# Tuning a minibinder against the thioesterase YigI

The target was the bacterial medium/long-chain acyl-CoA thioesterase YigI.

Target sequence: MNHSRCNAVERAMHSFHPQTPDWEPRVRASFARQGLMQALHAVIEHLKPGEVAITMPADPTYSQQHGYIHGGAIASILDSACGYAALTLMPVGREVLTVEFKVNFLSPARGQRFLAVGRVVRAGKTVTVCAGEAFTVDGDRRVPIALMQATMMAVPEMPERAAH

Starting binder: GRPVDEEFLRLTVRLLSKKYESIAPELLSWFADFFAESLGDFVGDEVIEDPENAAEARALLRAFAADESGDREERLYERALAWAREHS

The predicted pose of the binder on its target:
């Protein structure tokens, strides 16, 4: 079992189930097409129903003037982690859109590797509330650097028109 | 019946009312179906699958659309909450 925050007995009673057997390929395909995640050299570290973890290396192209990683880059991997966590639970034919998020930066983003974990808090057909945590990763140690609360909307695809 | 999650319902109604304002007029019937489907999270999907209940749920959105007041979002929430309580 993982760290106690994620694996308590109480957590086992709060399980999420995907709506489609294709949830994992669906998330991976969407992630692979996202230009921002490519620009951040981001990769999915792990993926399960209602939870997505994304890592990103340090890179000068998204540092700020003092050499720390820009808060916007940290917010971006948090937003993606939350959005894909929500998408794991959505039925076929839905698109996930971020409606709003709030991020609190706890400390400067120092180090060589960063992790964002997005988790579904409350799933609905239309609205999904997610929580995100970001860390600097140093070996096996994770140092908290940001928290996110995010609201996602599952928008159905527009109806196809019948010919005429 | 289970208690209605009022905070989640309020959030849901708020976001759907804002999305309504961006929906093209020719798609409003589709959006009303989407709104009604969303209320299934609060009353159970079997409730919304009943055509009479679905019609009532769509009517909540139509009342919102016809409401020109500055507080129509809050009224939609109050009506959705009352409706959900009657069906949960």
């Amino acid at each position: 079992m993982n760290h106690s925050r994620c694996n308590a007995v109480e957590r086992a009673m709060h399980s999420f189930h995907p709506q489609t057997p294709d949830w994992e390929p669906r998330v991976r395909a969407s992630f692979a097409r996202q230009g921002l995640m490519q620009a951040l050299h981001a990769v999915i570290e792990h993926l399960k129903p209602g939870e997505v973890a994304i890592t990103m290396p340090a890179d000068p192209t998204y540092s700020q003037q003092h050499g720390y990683i820009h808060g916007g880059a940290i917010a971006s991997i948090l937003d993606s982690a939350c959005g894909y966590a929500a998408l794991t639970l959505m039925p076929v034919g839905r698109e996930v859109l971020t409606v709003e998020f709030k991020v609190n930066f706890l400390s400067p983003a120092r180090g060589q590797r960063f992790l964002a974990v997005g988790r579904v808090v409350r799933a609905g057909k239309t609205v999904t509330v997610c929580a995100g945590e970001a860390f600097t990763v140093d070996g096996d140690r994770r140092v908290p650097i940001a928290l996110m609360q995010a609201t996602m909307m599952a928008v159905p695809e527009m109806p196809e028109r019948a010919a005429h | 019946g289970r208690p209605v999650d009022e905070e989640f319902l309020r959030l849901t109604v708020r976001l759907l009312s804002k999305k309504y304002e961006s929906i093209a007029p020719e798609l409003l019937s589709w959006f009303a179906d989407f709104f009604a489907e969303s209320l299934g999270d609060f009353v159970g999907d079997e409730v919304i699958e009943d055509p009479e209940n679905a019609a009532e749920a769509r009517a909540l959105l139509r009342a919102f659309a016809a409401d020109e007041s500055g507080d129509r979002e809050e009224r939609l929430y109050e009506r959705a909450l009352a409706w959900a309580r009657e069906h949960s």

All structures and all shifts in binding described here were computed, and none was checked by experiment.

## Hydrophobic contacts and their charged borders

The first mutant was L11E+W30I. In the starting binder, L11 on helix 1 lay against the target's V127 and T151, while W30 on helix 2 covered its P156, M158 and P159. The predicted effect was negative, so the starting design remained the current lead. The mutant could not be placed reliably on YigI. A charge beside valine and the loss of a broad aromatic ring could each have contributed.

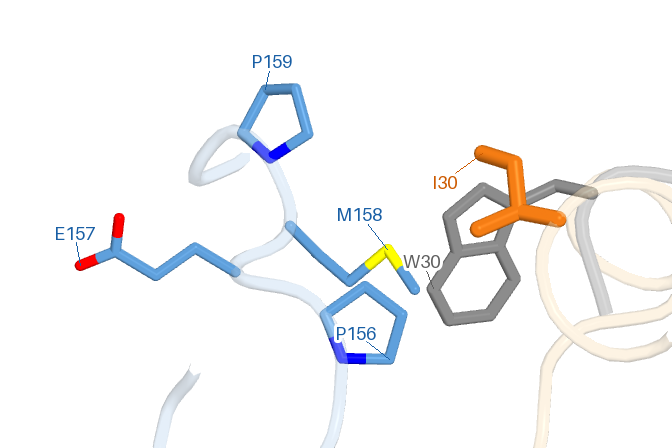
W30I is shown near target P156, E157, M158 and P159, with the old side chain gray, the new one orange and the target's residues blue. Throughout, dashed lines are the polar contacts of just the one model drawn; a bond that most other predictions lack is treated as absent in the text.

D45R reversed the charge of a helix 3 residue that formed a salt bridge with the target's K125. This mutant was predicted to bind worse than the current lead. Its geometry was uncertain, but arginine presumably replaced an attraction to the lysine with a repulsion.

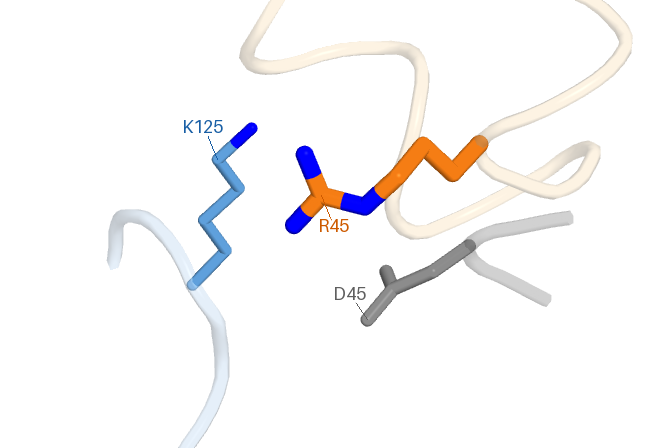
D45R is shown beside target K125.

F8E+D33R changed F8 on helix 1, which nestled against the target's R122, A123, G124 and V127, and D33 on helix 2, which had no lasting contact with YigI. The pair was expected to reduce affinity. No dependable structure emerged. Glutamate may be a poor substitute for a flat ring on this surface, though D33R could share the blame.

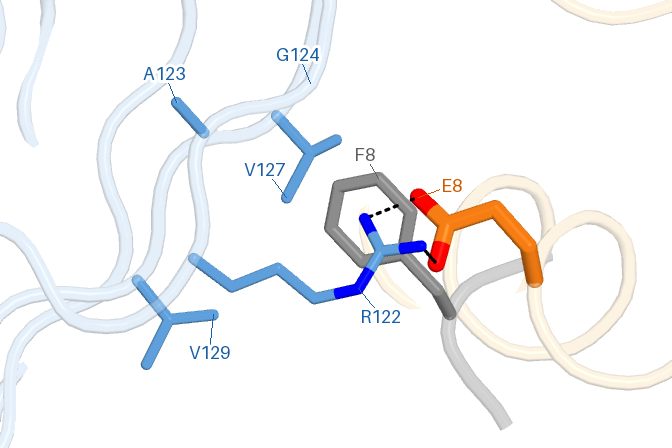
F8E is shown among target R122, A123, G124, V127 and V129.

K19R exchanged one positive side chain for another on helix 1, where the lysine touched the target's M153. Predicted binding was essentially unchanged, and the current lead was kept. The arginine's contacts were unresolved, but both residues have a long, flexible stem that could rest against methionine.

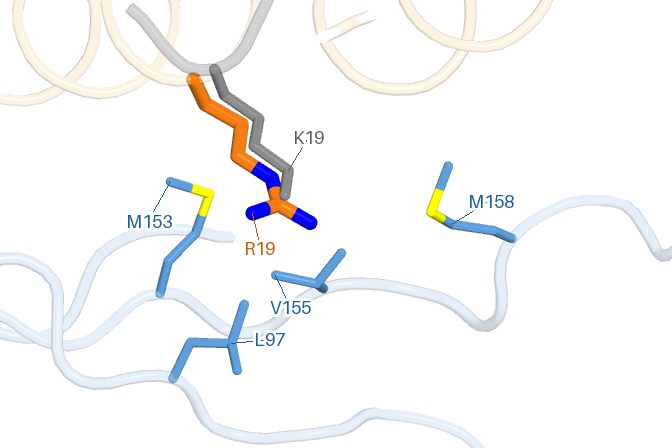
K19R is shown with target L97, M153, V155 and M158.

Next came F8E+L27S+A59R. Binder F8 sat against the target's R122 to G124 and V127, L27 on helix 2 touched target P159, and A59 on helix 4 had no stable partner on YigI. The mutant was expected to be a weaker binder, and its placement was unclear. Losing the F8 ring was again a plausible cause, although the mutations could not be separated.

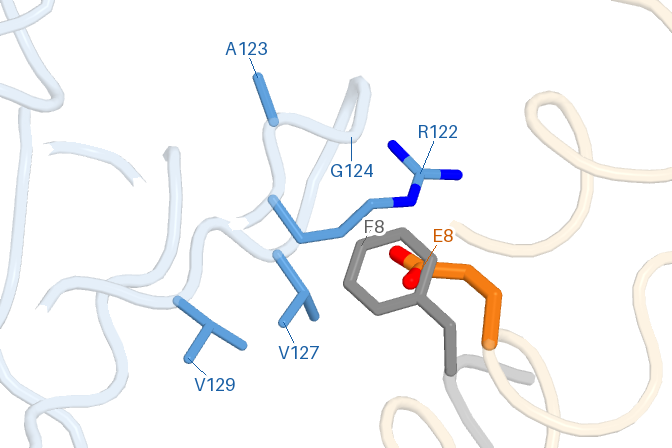
The F8E mutation is shown facing target R122, A123, G124, V127 and V129.

F8E+T12F+Y20F removed that same ring while introducing phenylalanines farther along helix 1. Binder T12 had touched the target's V127, whereas Y20 made no consistent contact. The predicted effect was negative. Without a trustworthy model of the complex, it was impossible to say whether the new phenylalanines failed to compensate for F8E or did harm themselves.

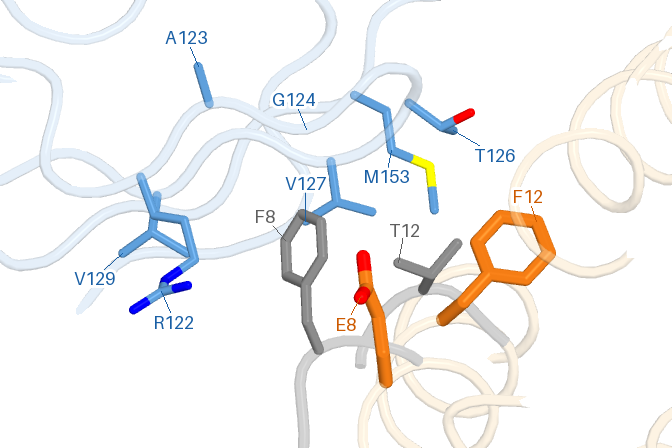
F8E and T12F are shown with target R122, G124, T126, V127 and M153.

K19E+E37K reversed a charge on each of the first two helices. Binder K19 had leaned on the target's M153, and E37 had formed a salt bridge with its R94 while touching its K125. This mutant was predicted to bind worse. Its contacts could not be assigned, but a lysine at position 37 would probably be unwelcome between positive target residues.

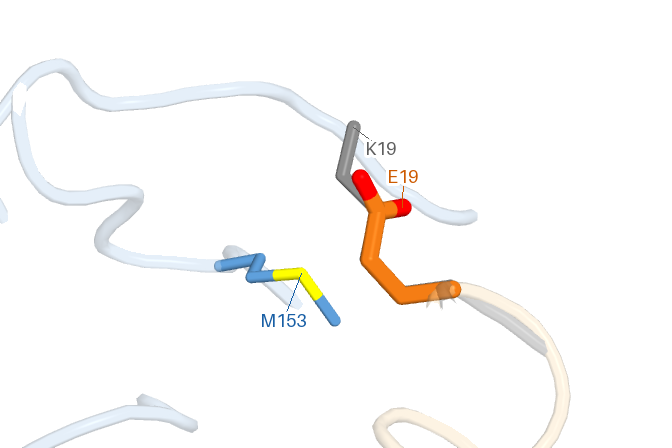
K19E is shown near target M153, with the mutant overlaid on the earlier design's pose.

F8V altered only the binder ring that met the target's R122, A123, G124 and V127. It was expected to reduce affinity, leaving the starting design as the current lead. No reliable arrangement was found, but this single mutation suggested that being hydrophobic was not enough here. Short, branched valine probably lacked the reach and flat face of phenylalanine.

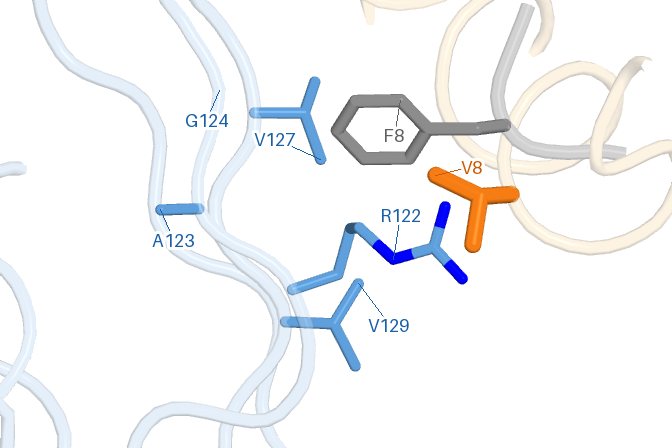
F8V is shown with target R122, A123, G124, V127 and V129.

## The surface around the target's M153

L16F put an aromatic ring on helix 1 in place of a leucine that touched the target's T126. The mutant was predicted to bind better and became the current lead. F16 now rested against target M153, as did binder F34, while W30 gained contact with target V155 and a hydrogen bond to the backbone of E157. Binder L11 eased away from target V127, and K19 from M153. The ring likely suited methionine's polarizable, sulfur-containing side chain and helped neighbouring hydrophobic residues settle.

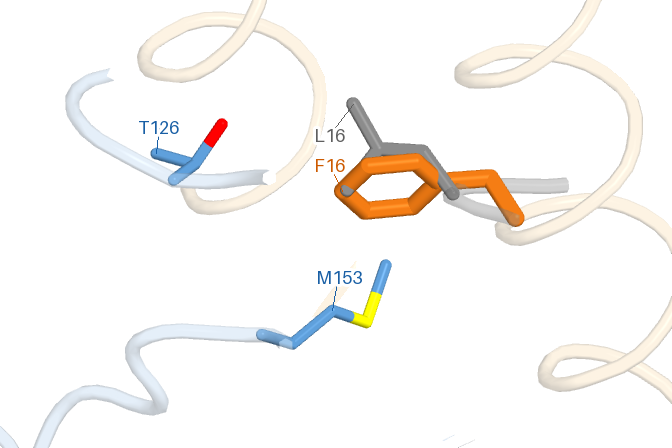
L16F is shown with target T126 and M153.

F34L, made on this new background, shrank a helix 2 residue that touched the target's T126, M153 and P156. The predicted effect was negative, and the mutant was set aside. The leucine's position was uncertain. With the surrounding residues unchanged, it may have filled the space less completely than phenylalanine.

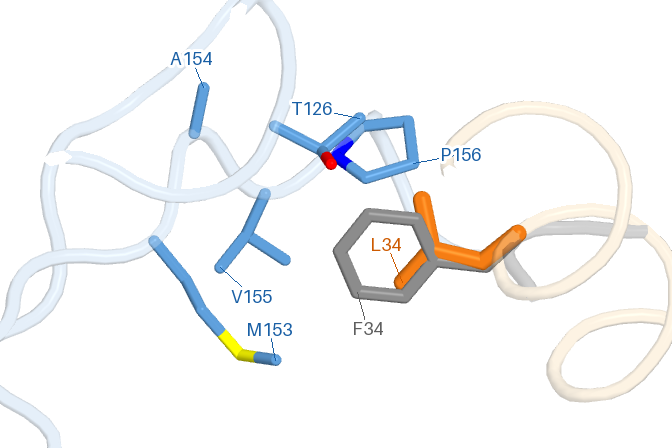
F34L is overlaid on the earlier design's pose near target T126 and M153 to P156.

W30R replaced the binder tryptophan that spread across the target's V155, P156, M158 and P159 and hydrogen-bonded to the E157 backbone. The result was expected to be a much weaker binder than the current lead, and it yielded no convincing bound structure. Arginine can donate hydrogen bonds too, but its charged tip was probably a poor match for this largely nonpolar patch.

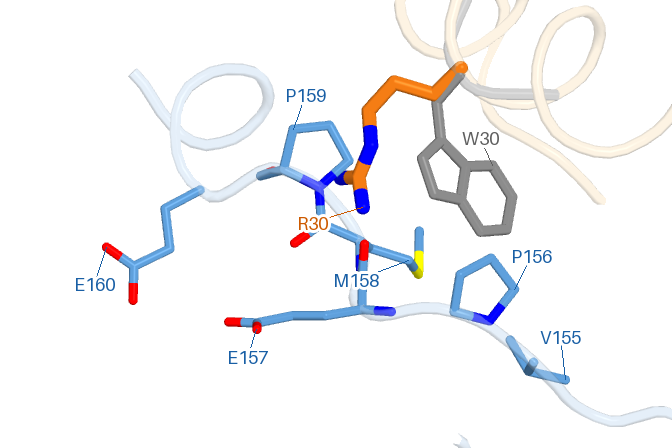
W30R is overlaid on the earlier design's pose beside target V155 to E160.

L11I+L15A+F34L reshaped the hydrophobic faces of helices 1 and 2. In the current lead, L11 only grazed the target's E100 and V129, L15 lay against its V99, V127 and T151, and F34 met its T126, M153 and P156. The mutant was predicted to bind far better and became the current lead, carrying L16F with it.

I11 lightly brushed target V127 and V129, A15 retained V99 and V127, and L34 retained T126 and M153. Binder K19 regained target M153, while F8 lost V127 and W30 lost its hydrogen bond to E157. These contacts did not explain so large a gain. Since F34L alone had been unfavorable, either the helix 1 mutations outweighed it or the side chains fitted better when changed together.

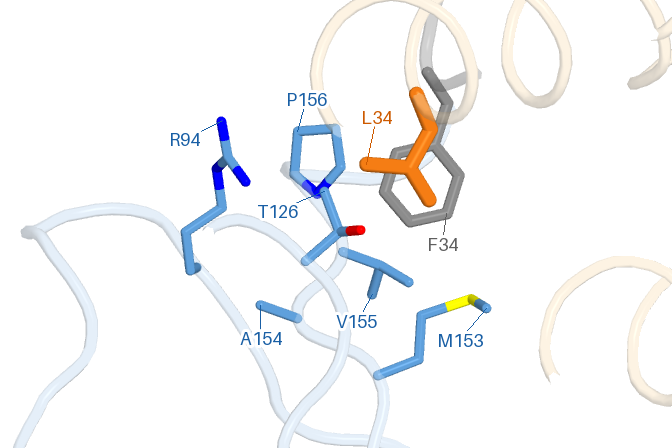
F34L is shown with target R94, T126 and M153 to P156.

## The salt bridges

R14Y+D45W put aromatic residues at two charged binder positions. R14 had formed a salt bridge with the target's E100, and D45 with its K125. The pair was expected to reduce affinity relative to the current lead. Y14 touched E100 and hydrogen-bonded to it, and W45 lay against K125. Elsewhere, binder F16 reached target T126, K18 reached V99 and E37 formed a salt bridge with K125, while D41 lost its packing against that lysine. The new contacts apparently did not repay the loss of the original charge pairs.

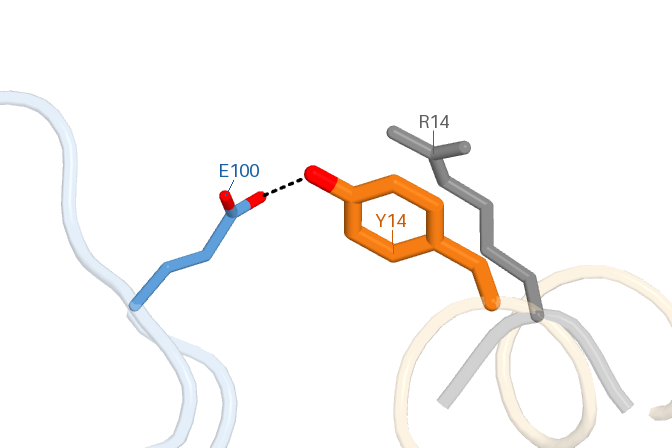
R14Y is shown beside target E100.

F8Y+E37I+D45P followed. In the current lead, F8 touched the target's R122 and G124, E37 paired with its R94 and touched T126, and D45 paired with its K125. The predicted effect was strongly negative, and the mutant was dropped. Y8 kept R122 and hydrogen-bonded to the backbone of target G124 and V127, I37 leaned on K125, and P45 had no persistent contact. The lost salt bridges were a likely cause, and proline may also have disturbed helix 3. The tyrosine's own effect remained unknown.

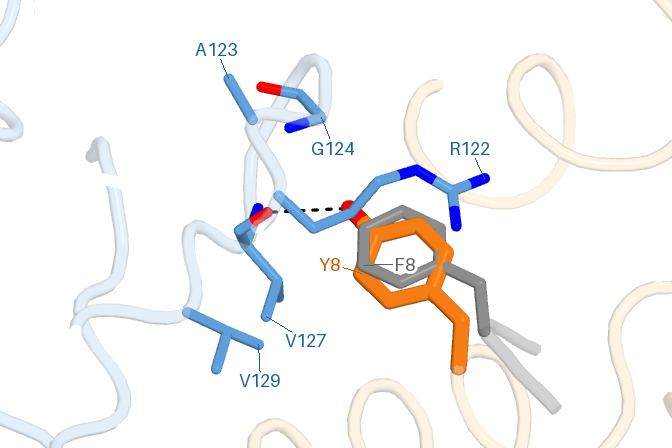
F8Y is shown among target R122, A123, G124, V127 and V129.

## Helix 2 and the target's C-terminal tail

E26F+L27E changed adjacent residues on helix 2. Binder E26 had only skimmed the target's R161, while L27 rested on its P159. The pair was expected to enhance affinity, and the mutant became the current lead. F26 made glancing contact with target R161 and H164, E27 had no regular partner, and W30 let go of target M158 and P159. The contacts offered no clear explanation, although the tail may have found a more favorable arrangement beside helix 2.

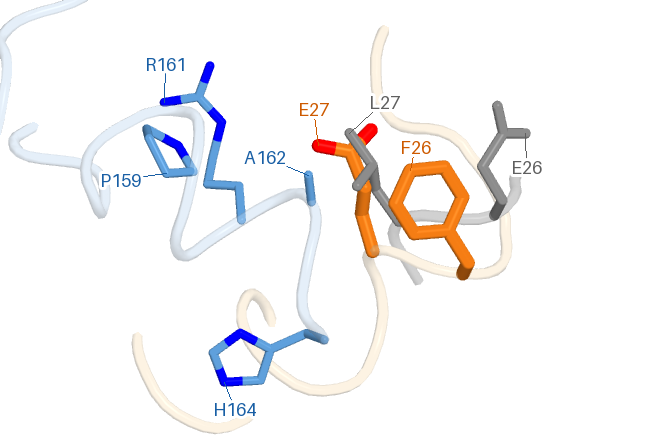
E26F and L27E are shown with target P159, R161, A162 and H164.

F26S swapped the binder ring that brushed the target's R161 and H164 for a small polar side chain. The predicted effect was neutral, so the current lead kept F26. Serine made no sustained contact with YigI, which suggested that the ring contributed little. The preceding gain may therefore have come from L27E or from removing E26.

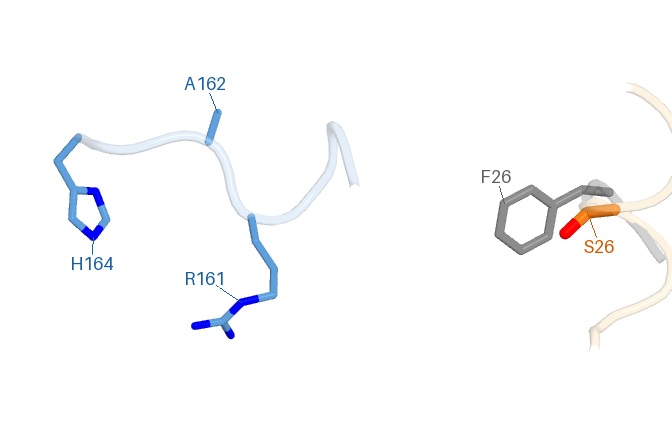
F26S is shown near target R161, A162 and H164.

## The whole interface

The best design overall carried L11I+L15A+L16F+E26F+L27E+F34L. It was predicted to bind far better than the starting binder, and its interface was modelled with confidence.

Final binder: GRPVDEEFLRITVRAFSKKYESIAPFELSWFADLFAESLGDFVGDEVIEDPENAAEARALLRAFAADESGDREERLYERALAWAREHS

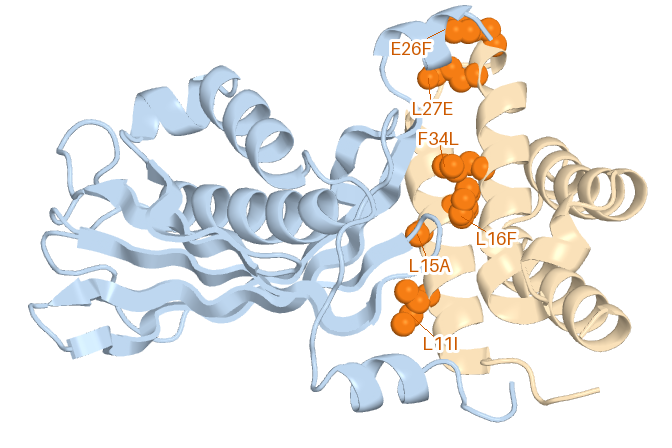
The final complex is shown with the target pale blue, the binder pale orange and the side chains that differ from the start as orange spheres.

The predictions favored aromatic side chains at binder positions 8, 16 and 30: F8 against the target's R122 and G124, F16 against its M153, and W30 against its V155, P156, R161 and H164. Around these they favored the nonpolar combination of I11 near target V129, a small A15 against V99 and V127, and L34 against T126, M153 and V155. That combination was supported only as a set. Position 19 accepted lysine or arginine, and position 26 accepted phenylalanine or serine next to E27.

The favored designs also kept complementary charges, with binder D5, E37 and D45 facing the target's R122, R94 and K125, and binder R14 facing its E100. Binder D41 hydrogen-bonded to the backbone of target K125, though neither D41 nor D5 was varied. The predictions argued against reversing or removing the charges at 14, 37 and 45, against replacing the rings at 8 and 30 with smaller or charged side chains, and against trimming F34 on its own.